The target is the EKC/KEOPS complex subunit BUD32 from Dothideomycetes.

Target sequence: MPVVLDTDLTTVVDMTRAKNIAVDKIDKSLWHLQDSDRILKRGPNVKVSEAEALRFVASLTHVPVPQVFGAYEKDGIGNIFMSRVKGRPLYDVLYIMDEVQMERVTEQLSGFVRSWMDLRGDFFGSMGFKPCHDIFFQHLPAINMPHREYGPFRSRTEYCNGLIDALQNSRPNGLFDANDAHLIERIQRLGDGCAVFCHGDLTPDNILVDDQLNVVAVVDMGVSGFSIPEREYFEAKSRARNAVWSSMIDRIIPKIPDGTYALLSELELELVRYSGL

Starting minibinder sequence: MIEKVYEILGWEPPFEKEDEELVRKFLKEFLEAAKNPENRYKAAVRFLRKIAFLSGRSPTKRMVNDLIKIAEE

In silico complex, binder last:
Amino acid sequence: MPVVLDTDLTTVVDMTRAKNIAVDKIDKSLWHLQDSDRILKRGPNVKVSEAEALRFVASLTHVPVPQVFGAYEKDGIGNIFMSRVKGRPLYDVLYIMDEVQMERVTEQLSGFVRSWMDLRGDFFGSMGFKPCHDIFFQHLPAINMPHREYGPFRSRTEYCNGLIDALQNSRPNGLFDANDAHLIERIQRLGDGCAVFCHGDLTPDNILVDDQLNVVAVVDMGVSGFSIPEREYFEAKSRARNAVWSSMIDRIIPKIPDGTYALLSELELELVRYSGL
Amino acid sequence: MIEKVYEILGWEPPFEKEDEELVRKFLKEFLEAAKNPENRYKAAVRFLRKIAFLSGRSPTKRMVNDLIKIAEE
């Protein structure tokens, strides 16, 4: 994967000439670099693998994503330099789109999602053979259980074993109860399958539209990577907190069987049931 | 109270029972920690980070302040 720059004094950005355009956010910042008219995404949770994902998608699809100019990590702080895309979040126009506009946005997004889900990988994990950022692996462990990373995995079977490992780590003292046996059996039956590229955080906030309400960018690939195909629909649908968007998802992302959705929903609930302080 | 939390988060109906269970659990943890005024900010941020996995929306300073107001009442 192209990208990954070491830190270099000649690439140090003069922050006195940058304007923070995300002042109200807690976990990350976006800076408009006024001299170059570029965006710097910076923070402790910003990963170089996100920049790799943006380049990967841009090189192999027609999905509109910001152009990556460079990325590095210094003192635990990730930095990604990218093109500035003019537009507004789909979230801001969700209730004002008429039926024709909504159909057009839906068709554009459907095409983009299918494009990146056609990209196959030989592992399950984030770009560069790094740990998974799927929601199932992001929950706090039970109290007195260790924090862990999960993945990368070389097969769907290993991925499913990872889900079971995460479930065990979510239990007090790592001890499964009687109800867990049935859930474990169902996870083991998810079967074979390839890894496909997933965005993992497809929400109206991460989709930019222009004044004509055409999609001009898909952003925020911080949790993207190769995963089970079911991930894209599940994570988008289970986190859709708006009825309009929830309905659009069924037309944008390939729907998964109801039984599979129910399994993943139950797993997510159980993963957080004993979440520690 | 949970309705105020949904409003702060920008969540709209329908609300799933499984989501409500998680939100009530995390809200209870937040309120317990927020009994000590010195812990309110940290507790609110922690609550929002747990909920971020469920909501698809990044936590904001306004959300933190609104949660602190709930704990003060």

All structures and changes in binding described here are computed predictions, not measurements.

Does the binder variant with E18R, K50R and L54F hold on to the target more tightly?

Prediction: Seemingly yes, by a wide margin, and it becomes the parent sequence, on which further substitutions are made. In binder helix 3, F54 keeps the leucine's backbone hydrogen bond to target R241 and adds packing against target H139, E268 and V272, while R50 gains hydrogen bonds to target S275. In helix 2, R18 forms a salt bridge with target E268 and bonds to the backbone of target S238, despite the nearby positive charge of target R241. The ring may fill space that leucine leaves open, but the three substitutions share the credit.

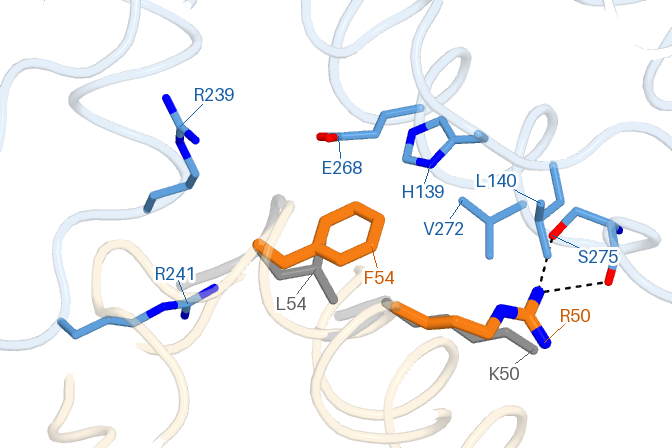
L54F and K50R, with old side chains gray, new ones orange, and target residues including H139, E268, V272 and S275 blue. In every panel, a dashed line is a polar contact in that particular model; the discussion ignores those that don't recur across predictions.

Is binding better after W11Y, R18S and T60S, or not?

Prediction: It is far worse, so the parent sequence stays. The binder's loop residue W11 lies against target R241, whereas tyrosine finds no steady partner. S18 loses the arginine's bonds, and neighboring binder residue E12 loses its hydrogen bonds to target Y95 and R241 as W11 is replaced. A new hydrogen bond from loop residue S60 to target D24 apparently cannot compensate.

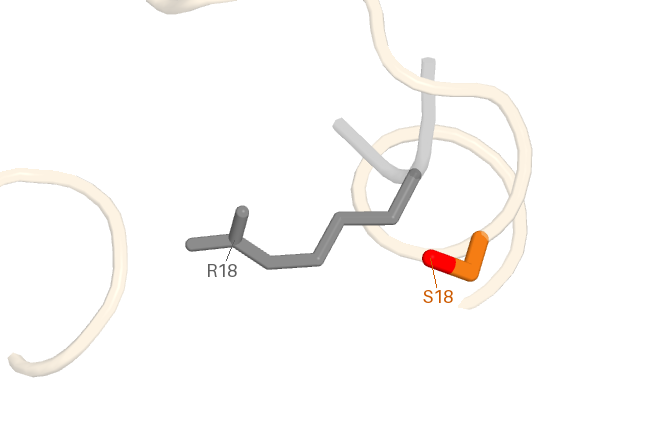
R18S, with the old binder laid onto the new pose and no target residue close enough to draw.

With P13A and F26W, is binding to the target tightened or loosened?

Prediction: Loosened, by the look of it, and neither is kept. The binder's loop proline only grazes target N242 and A243, and alanine makes no lasting contact. In helix 2, W26 meets target V272 just as phenylalanine does. Elsewhere, binder K25 leaves target R273 and binder F54 leaves target H139, so a bulkier ring or a more flexible loop may disturb the fit.

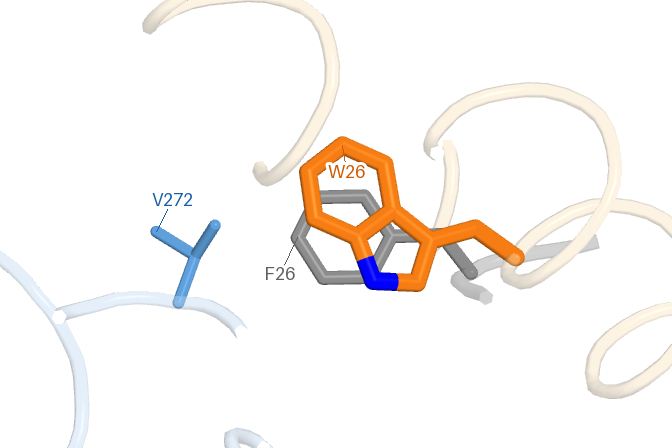
F26W beside target V272.

Does the variant with R18S, R50K and S55G grip the target more tightly?

Prediction: Seemingly not; its grip stays similar, and the parent sequence is retained. S18 gives up the salt bridge to target E268 but rests against target L269. K50 trades bonds with target S275 for contacts with target G276 and L277, and loop position 55 remains marginal. This suggests that neither arginine from the first trial is essential.

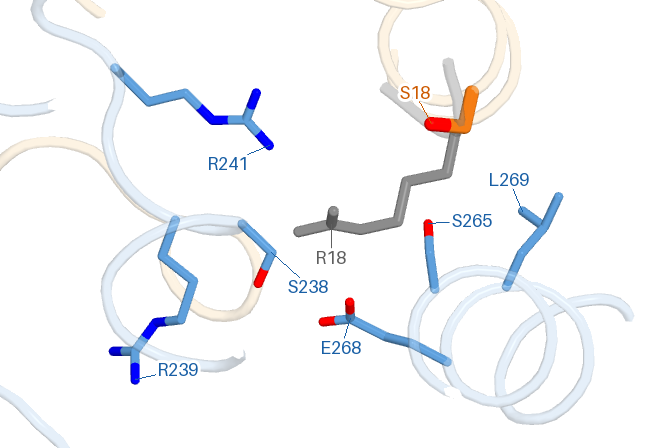
R18S near target S238, R241, E268 and L269.

Is binding better after R46A and F53L, or not?

Prediction: Better, yes, and both helix 3 substitutions join the parent sequence. R46 only brushes target L140 and G276, so alanine sacrifices little. L53 sits against target I135, Q138 and H139 as phenylalanine does, suggesting that this patch needs no aromatic ring. Binder R49 gains packing against target D27, but the contacts do not clearly explain the improvement.

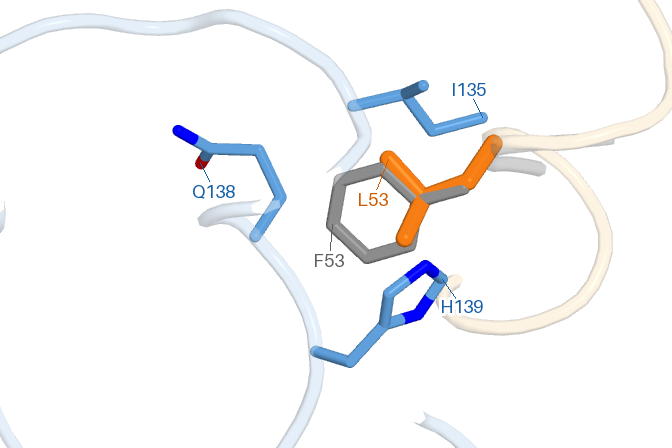
F53L against target I135, Q138 and H139.

With G10Y and W11N, is binding tightened or loosened?

Prediction: Loosened considerably, it appears, and the pair is dropped. Neither new loop residue holds a steady contact, so the packing of W11 against target R241 is gone. The binder shifts, and its D19 loses a salt bridge to that same arginine. Tryptophan's broad ring suits an arginine's flat, charged end, though losing the flexible glycine could also matter.

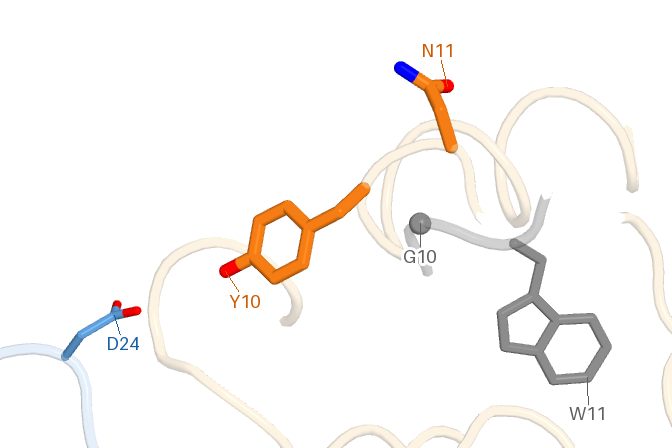
W11N and G10Y with target D24, the old binder laid onto the new pose.

Does the variant with F54L and T60S hold the target more tightly?

Prediction: Seemingly not; its grip loosens, and the parent sequence stands. L54 preserves the backbone hydrogen bond to target R241 but loses the ring's packing against target H139, E268 and V272. Position 60 moves its contact from target K25 to D24. The result fits a preference for phenylalanine at 54, although T60S, now present in two weaker variants, may contribute.

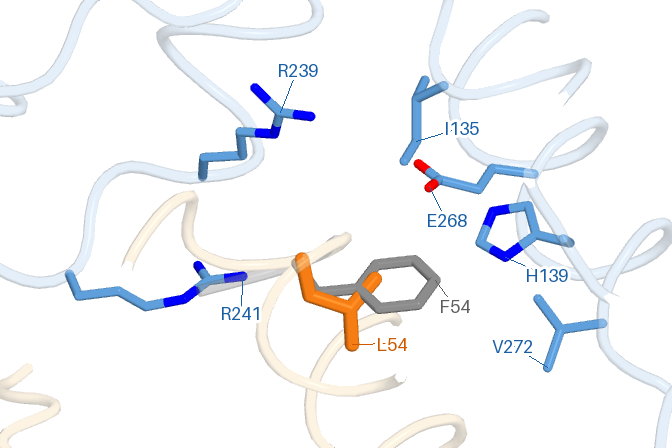
F54L among target H139, R241, E268 and V272.

Is binding better after W11R and F26V, or not?

Prediction: It is much worse, and both are discarded. In the parent sequence, W11 contacts target R241 and F26 contacts target V272. The variant cannot be placed reliably on the target, so its contacts are unknown. Plausibly, arginine at 11 repels target R241, while valine is too short to replace the ring at 26.

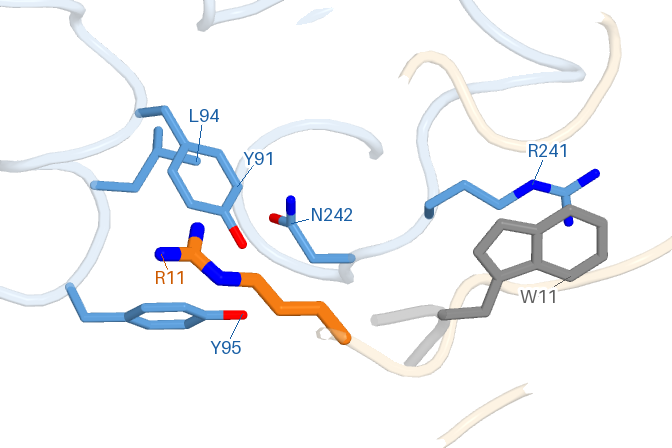
W11R near target Y95, R241 and N242, the variant laid onto the earlier design's pose.

With L22F and E29D, is binding tightened or loosened?

Prediction: Seemingly neither, so these helix 2 substitutions are not adopted. F22 keeps the leucine's contacts with target L269 and V272 and also reaches target E268. D29 touches target L277 as glutamate does. Both positions seem to tolerate similar chemistry, and the added contact brings no evident benefit.

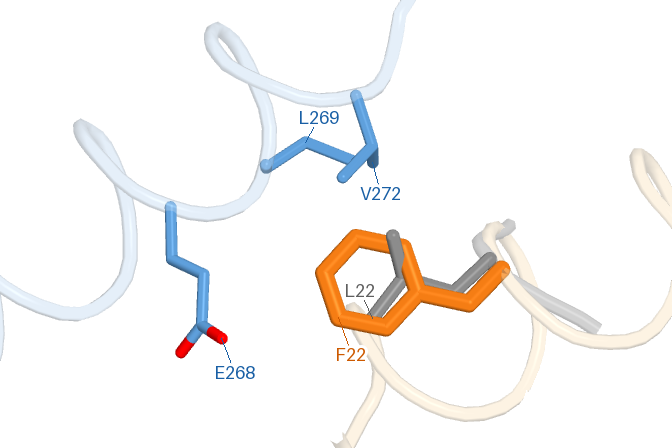
L22F beside target E268, L269 and V272.

Does the variant with E16I, E21Q and F54R hold on more tightly?

Prediction: Seemingly not; its grip loosens sharply, and the parent sequence remains. In the binder's loop, I16 loses the glutamate's hydrogen bond to target Y261. In helix 2, Q21 loses both the salt bridge to target R273 and the packing against target L269. R54 gains a salt bridge to target E268 but gives up target H139 and V272. The new charge pair probably cannot repay these combined losses.

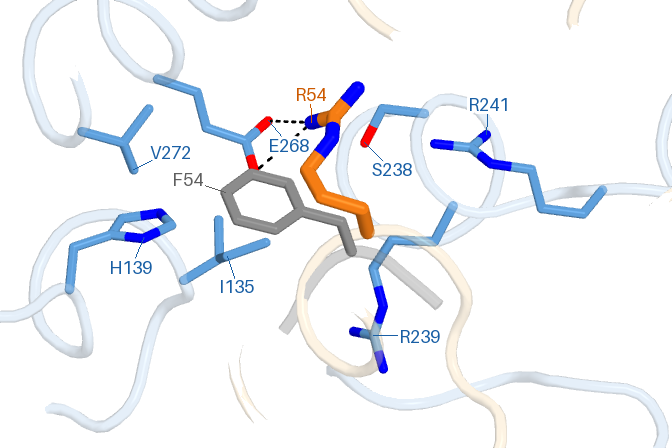
F54R among target H139, R241, E268 and V272.

Is binding better after P13I and R57M, or not?

Prediction: It is far worse, and neither is carried forward. I13 gains packing and backbone hydrogen bonds with target R241, but binder D19 loses its salt bridge there. In the loop after helix 3, R57 hydrogen bonds to target Y91 and pairs with target D205, while uncharged methionine finds no stable contact. The lost salt bridges may outweigh the gains around position 13.

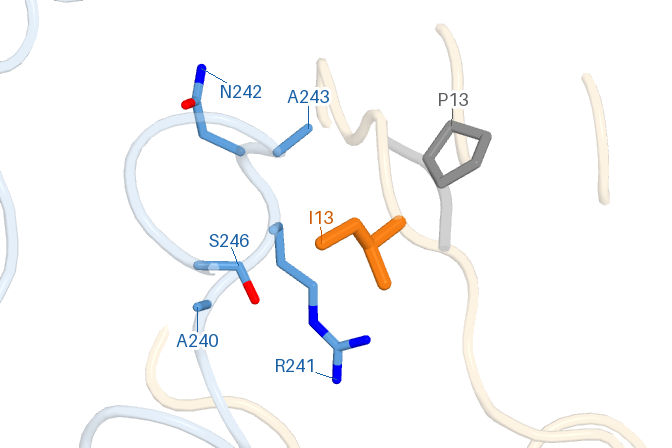
P13I near target R241, N242 and A243.

With E16F and D19Y, is binding tightened or loosened?

Prediction: Greatly loosened, by the look of it, leaving the parent sequence as it is. F16, like isoleucine earlier, fails to keep the contact with target Y261. In helix 2, Y19 reaches target E268 and L269 in place of the aspartate's salt bridge to target R241. Binder E21 also parts from target R273. Acidic side chains appear to serve these polar partners better than aromatic bulk does.

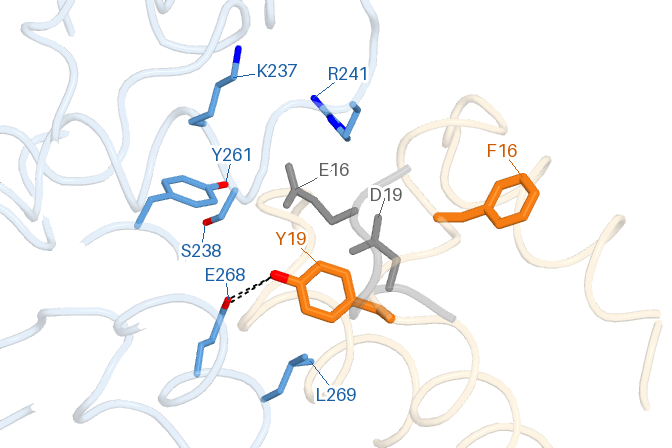
D19Y and E16F with target R241, Y261, E268 and L269.

Does the variant with E12Q and L48A grip the target more tightly?

Prediction: Seemingly yes, and it becomes the parent sequence. Loop residue Q12 keeps the glutamate's hydrogen bond to target Y95, backbone bond to target R241 and packing against target N242. Position 48 in helix 3 has no steady target contact before or after. Binder E29 and F47 gain contacts with target L277 while some packing elsewhere is lost, so the benefit may be indirect; its source is unclear.

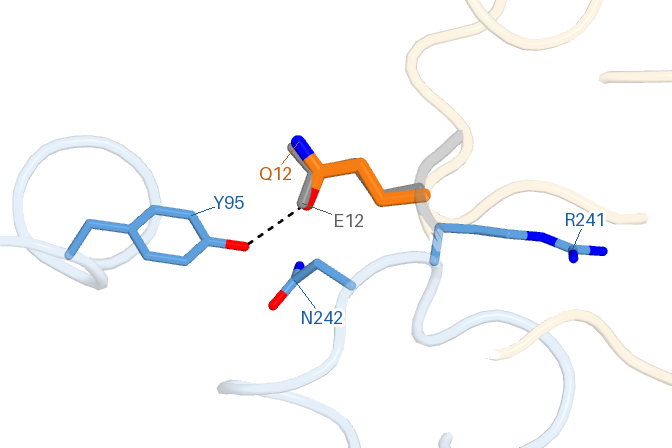
E12Q beside target Y95, R241 and N242.

Is binding better after R50M and R57Y, or not?

Prediction: It is worse, and the parent sequence is kept. M50 lies against target L140 and L277 just as arginine does by this stage. Y57, however, loses the links to target Y91 and D205. That echoes R57M and makes position 57 the likelier cause, though neither trial changes it alone.

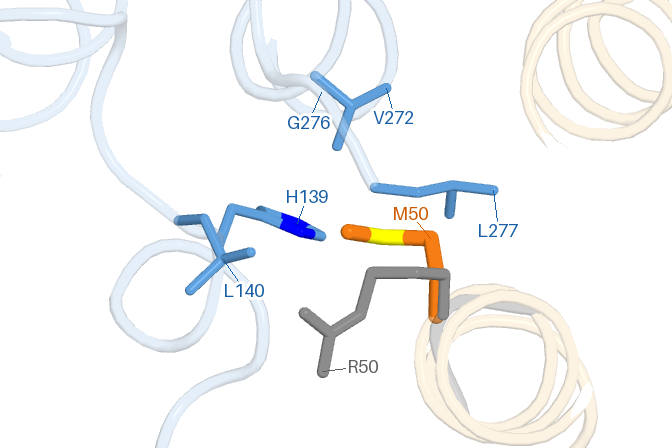
R50M near target L140, G276 and L277.

With F30Y and T60L, is binding tightened or loosened?

Prediction: Loosened, it seems, so both are set aside. In helix 2, F30 just grazes target L277, and tyrosine loses even that. Binder E29 and A46 also lose their contacts with that leucine. L60 touches target D24 as well as the threonine's partner, target K25. Disturbance around target L277 may be responsible, but a cost of replacing threonine cannot be excluded.

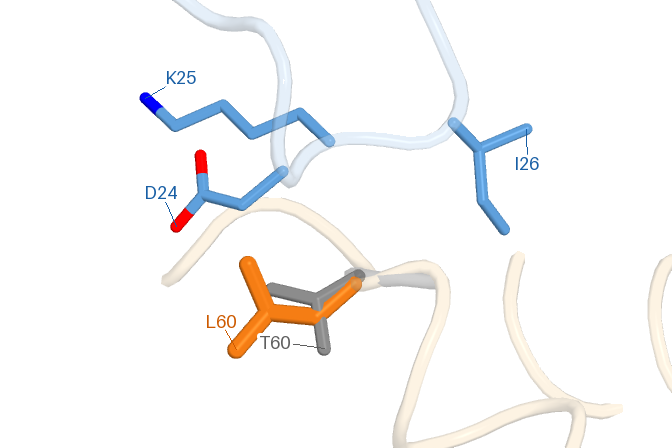
T60L beside target D24, K25 and I26.

Does the variant with A43I and P59F hold on to the target more tightly?

Prediction: Seemingly not; its grip is about the same, and the parent sequence stays. Position 43 in helix 3 only skims target L277 either way. In the loop, F59 still rests against target I26 but lacks the proline's backbone hydrogen bond to it. Binder R49 loses its salt bridge to target D27, and new packing elsewhere may offset such losses.

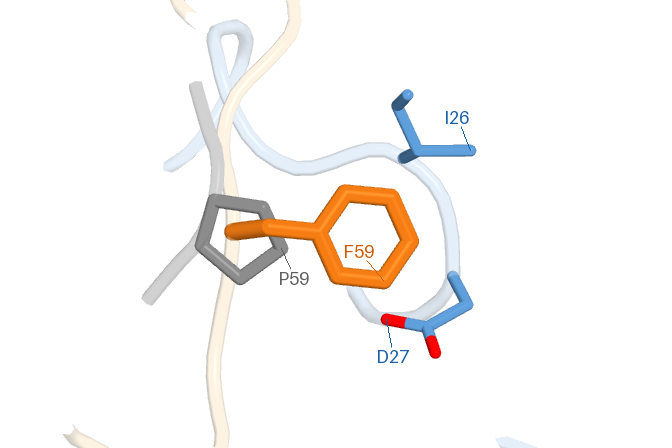
P59F beside target I26 and D27.

The best design overall carries E12Q, E18R, R46A, L48A, K50R, F53L and L54F. It is predicted to bind far better than the starting minibinder, and its interface is modelled with confidence.

Final sequence: MIEKVYEILGWQPPFEKRDEELVRKFLKEFLEAAKNPENRYKAAVAFARRIALFSGRSPTKRMVNDLIKIAEE

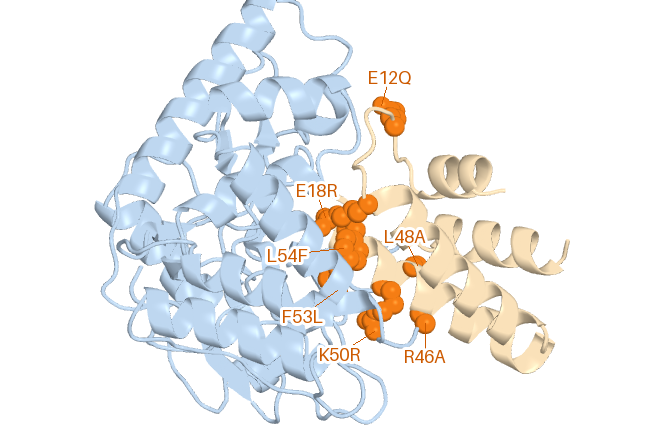
The whole final complex, with the target pale blue, the binder pale orange and side chains that differ from the start as orange spheres.

The predictions favor a binder that surrounds target R241 with tryptophan at 11, aspartate at 19 and backbone hydrogen bonds from positions 12 and 54. They favor phenylalanine at 54 against target H139, E268 and V272, and at 26 against target V272, while leucine suffices at 53. Around this core they favor matched polar partners: binder E16 with target Y261, binder E21 with target R273, and binder R57 with target Y91 and D205. Because the substitutions come in groups, each preference is an inference.

Binder positions 18, 22, 29, 50 and 59 appear more forgiving, and 46 and 48 accept alanine. The predictions argue against replacing W11, resizing F26 or trading the charged residues at 16, 19 and 57 for hydrophobic or aromatic ones, even when new contacts appear in return.